Q: The target is the bacterial FHA domain-containing protein FhaB: MRAAFLFNKVTNERHPLNQSVSKIGRDQTNNIAIAADHYVSRHHAWVLQMQGAYWVEDLGSTNGTLLNGEILSERRQIAPGDRLTFGKTELIFVVE

The starting design is an 81-residue minibinder: QIPLFAGILKAIEDQMEPEKPKILLRIAEFLLEMLEGGEPSYDAEGKRQIKRLKKRIRKAMKKLRRMVRALEDAAGGNDNQ

Predicted starting complex, target first:
Amino acid sequence: MRAAFLFNKVTNERHPLNQSVSKIGRDQTNNIAIAADHYVSRHHAWVLQMQGAYWVEDLGSTNGTLLNGEILSERRQIAPGDRLTFGKTELIFVVE
Amino acid sequence: QIPLFAGILKAIEDQMEPEKPKILLRIAEFLLEMLEGGEPSYDAEGKRQIKRLKKRIRKAMKKLRRMVRALEDAAGGNDNQ
């Protein structure tokens, strides 16, 4: 069984993706709370685990979500090594 | 796979009132599409669980569509073409 997580290279934090929905946002009710980044929306994005794959969906965030430097306009499947940016915070999708 | 679909639906249901319903509707549509694209269980219990889950998804989608329409009507700028 491989472990999937979002990795912050700056802080060395690892955020497990071990649920069907991993909620990302500034608010502490998110599974991945990016509380220190004021450019992150309270409820910014979800990572969906479905059918052995992971998808990222922006929830209409104020500053958008980037996938490998490109603004997300629709749900996208992510692959290991992909970079996701929420506000000014970059997280790398890792599967070990 | 039924627990993963149920978890996503619960997240949609929990988020429905305070957020943009259009995005949640698109997620619900994706969820339903994935359930319909997968083989139904040949097991009678699995079939009942999937049928029940599809009903819940459609109910959530109906509510989300009403919310989207209400927001669009309030904005007065929706293009229905």
């Amino acid at each position: 069984m491989r472990a999937a997580f979002l990795f912050n290279k700056v802080t060395n934090e690892r955020h497990p993706l071990n649920q069907s929905v991993s909620k990302i946002g500034r608010d502490q009710t998110n599974n991945i709370a990016i509380a220190a980044d004021h450019y992150v929306s309270r409820h910014h994005a979800w990572v969906l685990q479905m059918q052995g794959a992971y998808w990222v969906e922006d929830l209409g965030s104020t500053n958008g979500t980037l996938l490998n430097g490109e603004i997300l306009s629709e749900r996208r499947q992510i692959a290991p090594g992909d970079r996701l940016t929420f506000g000014k915070t970059e997280l790398i999708f890792v599967v070990e | 796979q039924i627990p993963l679909f149920a978890g996503i639906l619960k997240a949609i249901e929990d988020q429905m009132e305070p957020e943009k319903p259009k995005i949640l509707l698109r997620i619900a549509e994706f969820l339903l599409e994935m359930l319909e694209g997968g083989e139904p269980s040949y097991d009678a219990e699995g079939k009942r669980q999937i049928k029940r889950l599809k009903k819940r998804i459609r109910k959530a989608m109906k509510k989300l569509r009403r919310m989207v329409r209400a927001l669009e009507d309030a904005a007065g700028g929706n293009d229905n073409q």

How does it sit on the target?

A: All structures and outcomes here are computed predictions, untested by experiment. Two binder helices lie across the target's strands. On helix 1, L4, F5, I8, A11 and I12 together cover target S20, V21, W46, L48 and M50. In the following loop, Q15 rests on target W46 and K20 on target G60. From helix 2, I23, L24 and I27 cover target W46, E57 and L59, while F30 and M34 reach target M50, Q51, W55 and R75.

Q: With that as the parent sequence, what does G7→Y + I12→S do to the binder?

A: Predicted binding is weaker, and the variant has no reliable placement. In helix 1, G7 grazes target S20 and V21, and I12 lies against target W46. Tyrosine may crowd the first site, or serine may leave the tryptophan poorly covered.

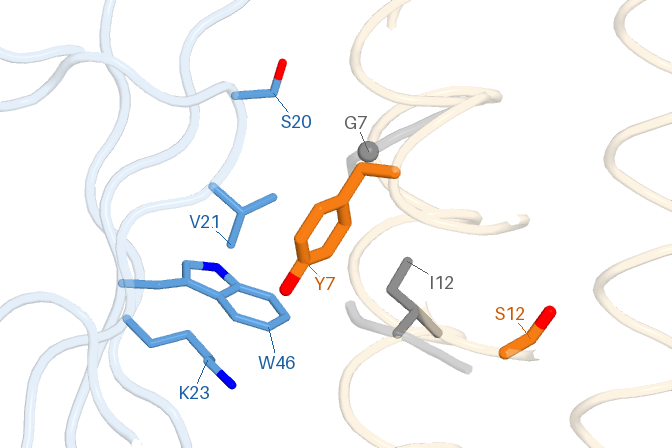
G7→Y + I12→S near target S20, V21 and W46, with old side chains gray, new ones orange and target residues blue. Throughout, dashed lines are the polar contacts of just the one model drawn; a bond that most other predictions lack is treated as absent in the text.

Q: What about I23→L in helix 2?

A: It ranks lower. Isoleucine fits against target E57 and L59, whereas the leucine variant cannot be placed with confidence. The two are equal in size, so shape probably matters here.

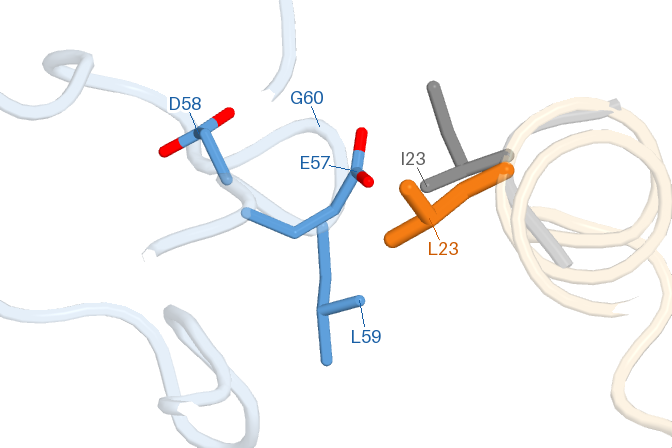
I23→L laid onto the earlier pose, beside target E57 and L59.

Q: And I8→V + L24→S?

A: The pair weakens predicted binding and leaves the pose uncertain. I8 spans target S20, V21, L48 and M50, while L24 leans on target W46. Both substitutions remove nonpolar surface, and either could be responsible.

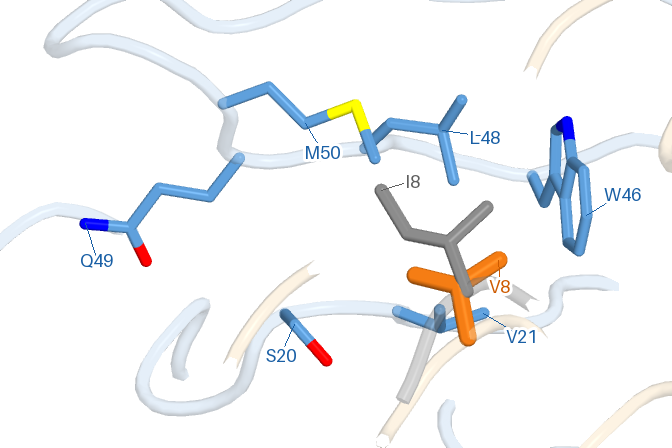
I8→V beside target S20, V21, L48 and M50.

Q: How does Q15→N + R26→S fare?

A: Predicted binding is far stronger, and this becomes the parent sequence. The shorter N15 eases off target W46, only brushing it and target K23. On helix 2, R26 hardly reaches target E74 and R75, but S26 hydrogen-bonds to R75, including a backbone bond. Those bonds may help in this setting, though neither substitution is tested alone.

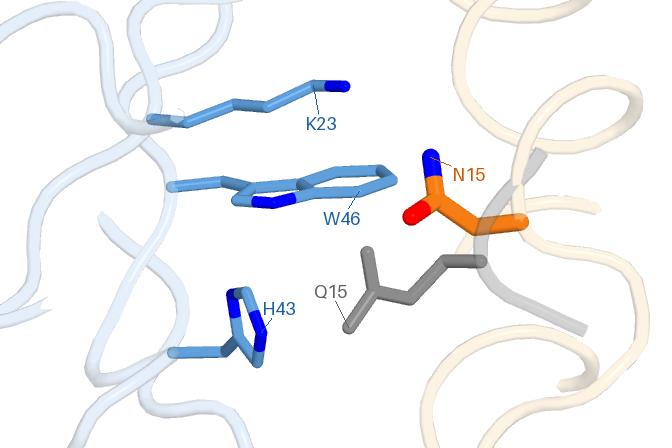
Q15→N near target K23, H43 and W46.

Q: And Q1→F?

A: That variant ranks far lower. Both glutamine and phenylalanine at the binder's N-terminus rest against target Q51, so the contacts don't explain the drop.

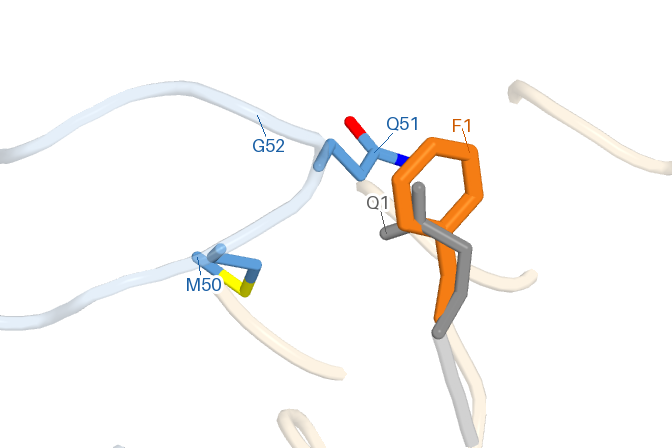
Q1→F beside target M50, Q51 and G52.

Q: What happens with F30→R?

A: Predicted binding is much weaker, with no dependable pose. From helix 2, F30 nestles among target M50, W55 and R75. Arginine gives up the aromatic ring and would bring a positive charge near R75, both plausible costs.

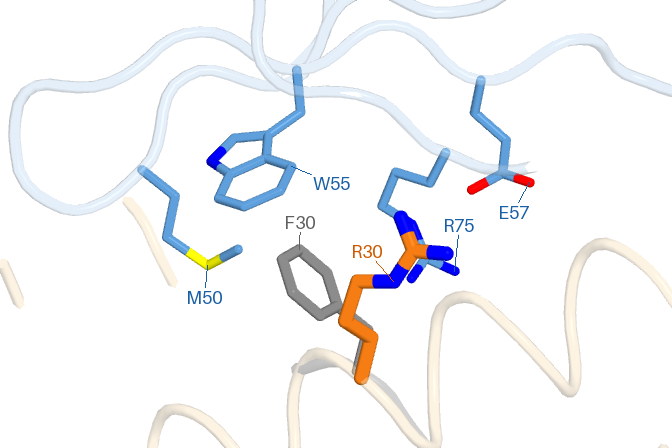
F30→R laid onto the earlier pose, among target M50, W55, E57 and R75.

Q: What does N15→L do in the loop?

A: It lowers the ranking. Asparagine only skims target K23 and W46, whereas leucine settles on target H43 and W46. Meanwhile binder I23 loses contact with target E57, so the added packing may disturb the fit nearby.

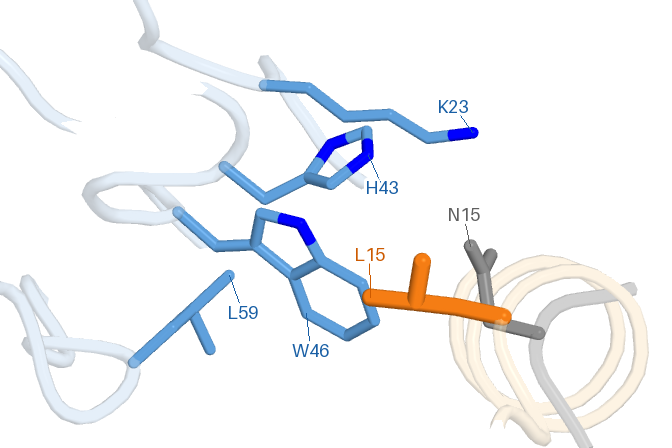
N15→L near target K23, H43, W46 and L59.

Q: How about I12→V + L31→S?

A: Predicted binding falls sharply. V12 sits closer to target W46 than I12 does in this parent, position 31 on helix 2 grazes target M50 either way, and binder K20 shifts from target G60 to L59. These small changes offer little explanation, though L31 might support the binder's own fold.

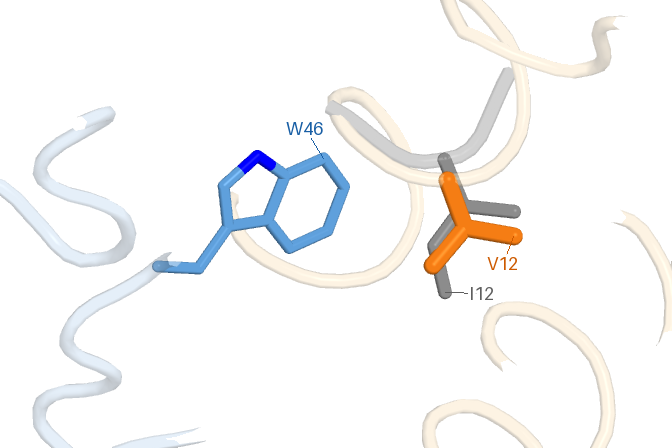
I12→V beside target W46.

Q: What comes of Q1→S + I8→V + S26→R + G77→A?

A: This variant ranks lower. S1 retreats from target Q51, and V8 loses target L48. R26 trades the hydrogen bonds to target R75 for a salt bridge with target E57. Binder K20 leaves target G60 for L59, bonding to its backbone, while loop position 77 stays off the interface. The losses may outweigh the gains.

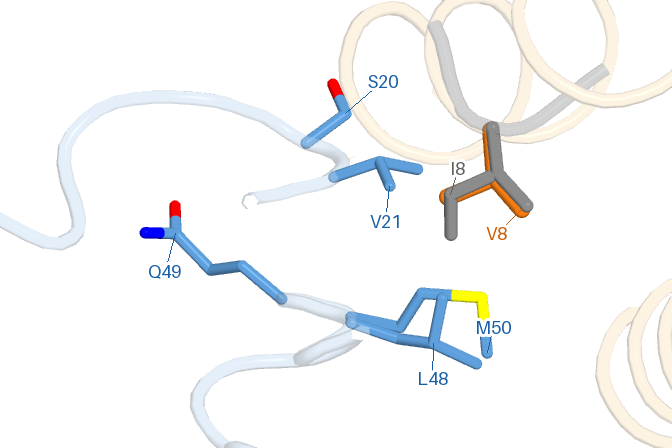
I8→V near target S20, V21, L48 and M50.

Q: And L4→I + M34→L?

A: Binding is predicted to be far weaker. L4 lies on target S20 and Q49, while I4 moves to target M50 and makes a backbone hydrogen bond to S20. On helix 2, L34 keeps target M50 but loses Q51. Both swaps preserve hydrophobicity, so altered shape at either site may be the cause.

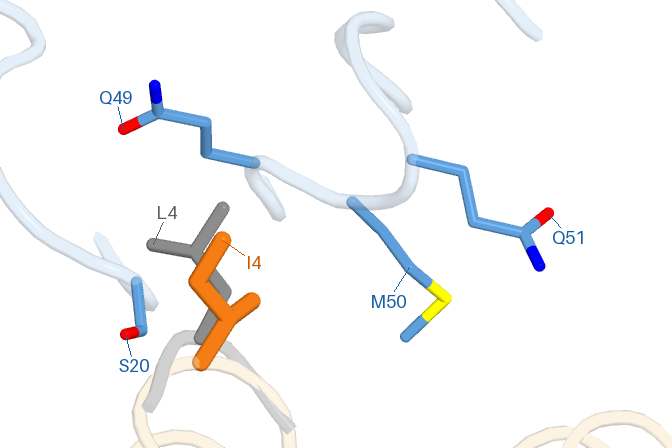
L4→I beside target S20, Q49, M50 and Q51.

Q: Where does Q1→S + I8→V + S26→R + D43→P land?

A: Lower than the parent sequence. Again S1 scarcely meets target Q51, V8 gives up target L48, and R26 pairs with target E57 in place of R75. V8 adds a backbone hydrogen bond to target S20, apparently too little to compensate. Binder loop position 43 has no lasting target contact either way.

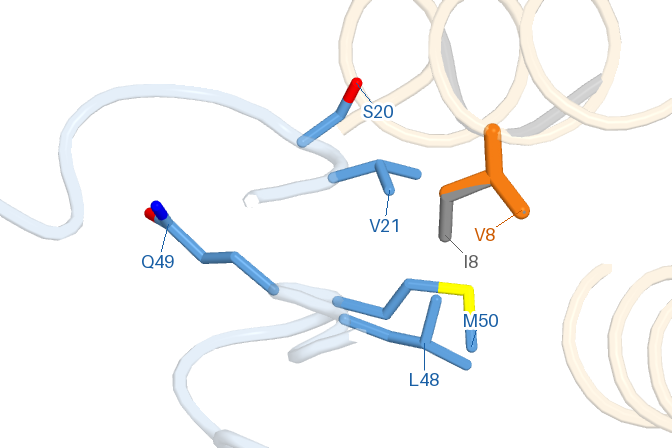
I8→V with target S20, V21, L48, Q49 and M50.

Q: What about L4→E + I23→A?

A: Predicted binding is stronger, and both substitutions enter the parent sequence. E4 exchanges leucine's contacts with target S20 and Q49 for packing against target M50 and a hydrogen bond to the Q51 backbone. A23 keeps target L59 but releases E57, which now hydrogen-bonds to binder S26. Binder E19 gains a salt bridge with target R42, and K20 moves from target G60 to L59. The new polar bonds or the smaller alanine may help, but their effects cannot be separated.

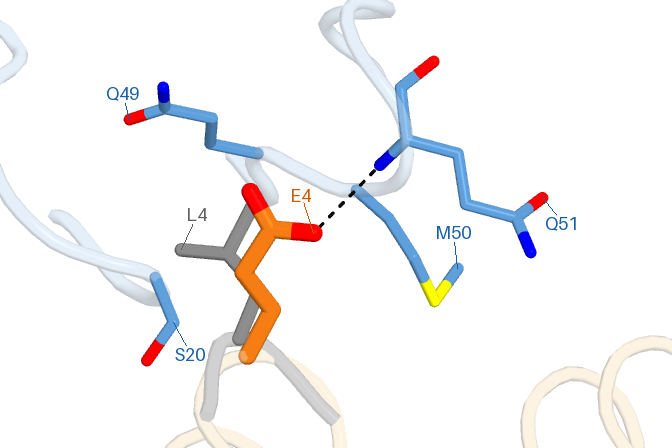
L4→E beside target S20, Q49, M50 and Q51.

Q: How does I12→E + N15→T compare?

A: It ranks far lower and cannot be reliably positioned. In the parent sequence, both I12 and N15 lie against target W46. Putting a carboxylate against that ring is probably costly, although threonine could also upset the loop.

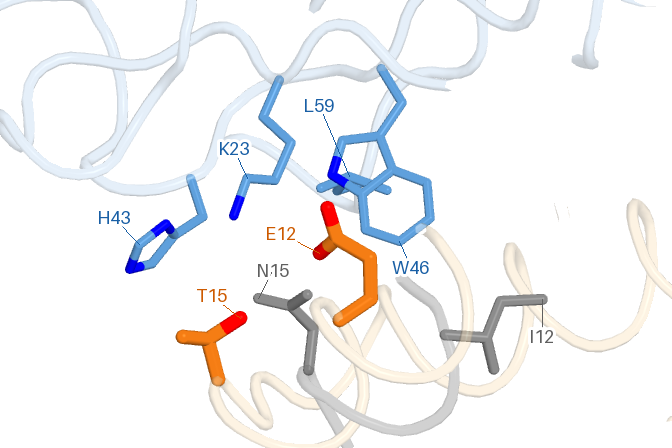
I12→E + N15→T laid onto the earlier pose, near target K23, H43, W46 and L59.

Q: And M34→R?

A: Predicted binding is about the same, so the parent sequence stays. Methionine's packing against target M50 gives way to a hydrogen bond with target Q51, and binder E19 loses its salt bridge to target R42. The changes seem to cancel.

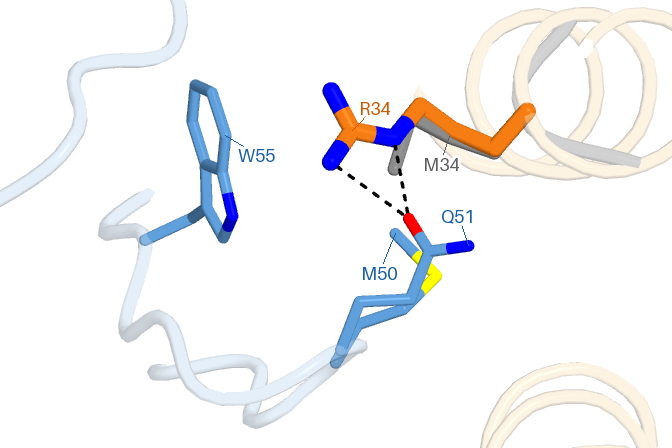
M34→R near target M50, Q51 and W55.

Q: What is the effect of E19→V?

A: It ranks higher and is carried forward. This loop residue gives up the salt bridge with target R42 to rest on target H43 and L59. Binder P18 also meets H43, K20 returns from target L59 to G60, and L31 loosens from target M50. Nonpolar contact here appears to be worth more than the charge pair.

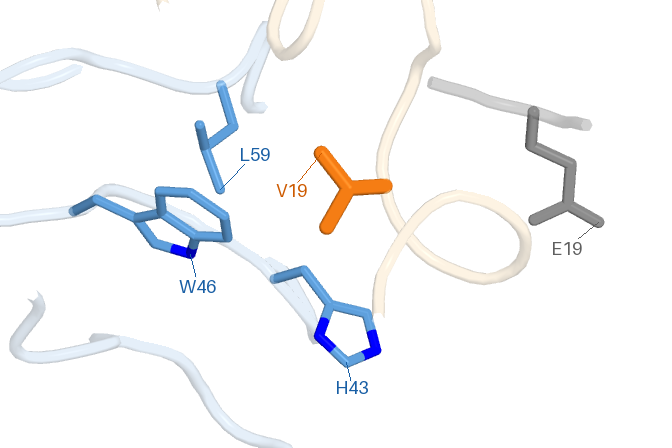
E19→V near target H43, W46 and L59, with the old binder laid onto the new pose.

Q: What about Q1→S + S26→N?

A: The ranking is essentially unchanged, and neither is kept. S1 has only a glancing contact with target Q51, and N26 loses serine's hydrogen bonds to target E57 and R75. That suggests those bonds are dispensable in this parent.

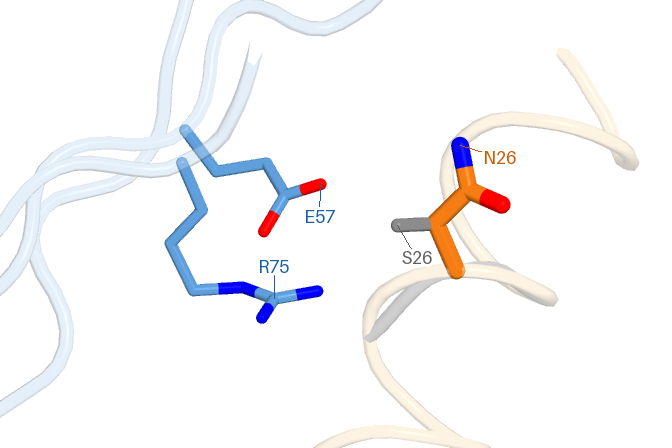
S26→N beside target E57 and R75.

Q: How does N15→H + V19→E + S26→K + L31→V do?

A: Predicted binding is much weaker. H15 keeps target W46 and adds packing and a hydrogen bond with target H43. However, E19 abandons target H43 and L59 for the R42 salt bridge, and binder P18 loses H43 too. K26 lacks the bonds to target E57 and R75, and V31 loses a faint contact with target M50. Undoing V19 probably contributes, given its benefit alone.

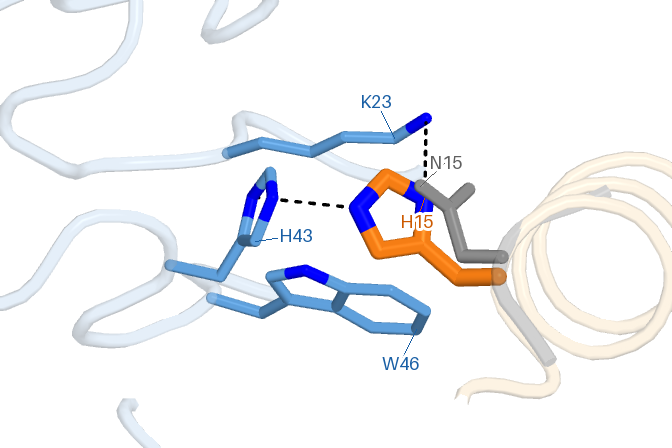
N15→H near target K23, H43 and W46.

Q: And Q1→S + I8→V + S26→R + G38→A?

A: Predicted binding is stronger, making this the parent sequence. S1 slackens on target Q51, and V8 loses target L48 but gains a backbone hydrogen bond to target S20, as does binder E4. R26 replaces serine's bonds with a salt bridge to target E57 and a hydrogen bond to the target's D58 backbone. On helix 2, A38 now brushes target Q51 and M34 regains it, while V19 loses target H43. The first three substitutions also occur in variants that rank lower, so the difference may lie in A38 or in this parent's E4, V19 and A23.

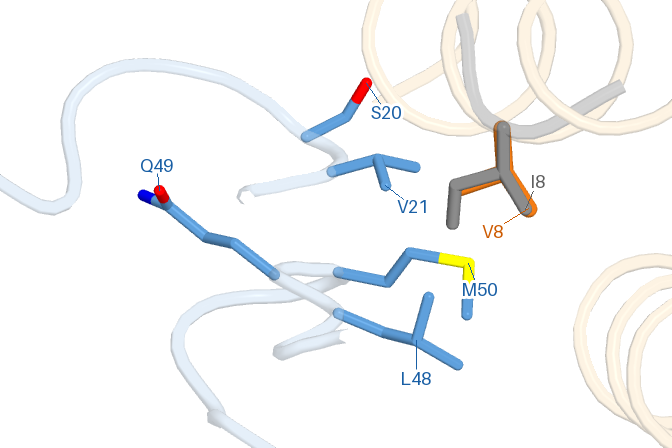
I8→V against target S20, V21, L48 and M50.

Q: Which design ranks highest overall?

A: That last variant, which has a confidently modelled interface and ranks far above the start: SIPEFAGVLKAIEDNMEPVKPKALLRIAEFLLEMLEGAEPSYDAEGKRQIKRLKKRIRKAMKKLRRMVRALEDAAGGNDNQ

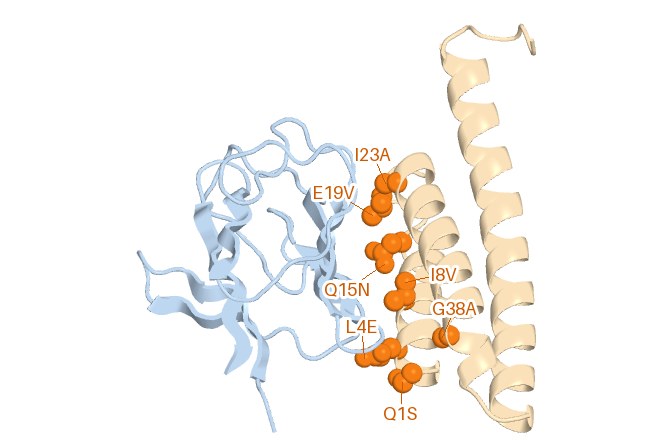
The whole final complex, with the target pale blue, the binder pale orange and side chains that differ from the start as orange spheres.

Q: So what does this target want from a binder?

A: The predictions favor nonpolar cover over target V21, W46, L48, M50 and W55, supplied by binder F5, V8, A11, L24, I27 and the aromatic F30. Beside target H43 and L59, they favor compact nonpolar residues such as P18, V19 and A23, with asparagine preferred to leucine at binder position 15. Polar groups suit the edges, with E4 bonding to the target's Q51 backbone and position 26 holding serine for target R75 or arginine for target E57, depending on the surrounding sequence.

They disfavor binder F1, L23 and R30, each tested alone, and prefer valine to glutamate at 19. Polar residues at 12 or 24 and smaller ones at 31 also look risky, though that evidence comes only from combined substitutions.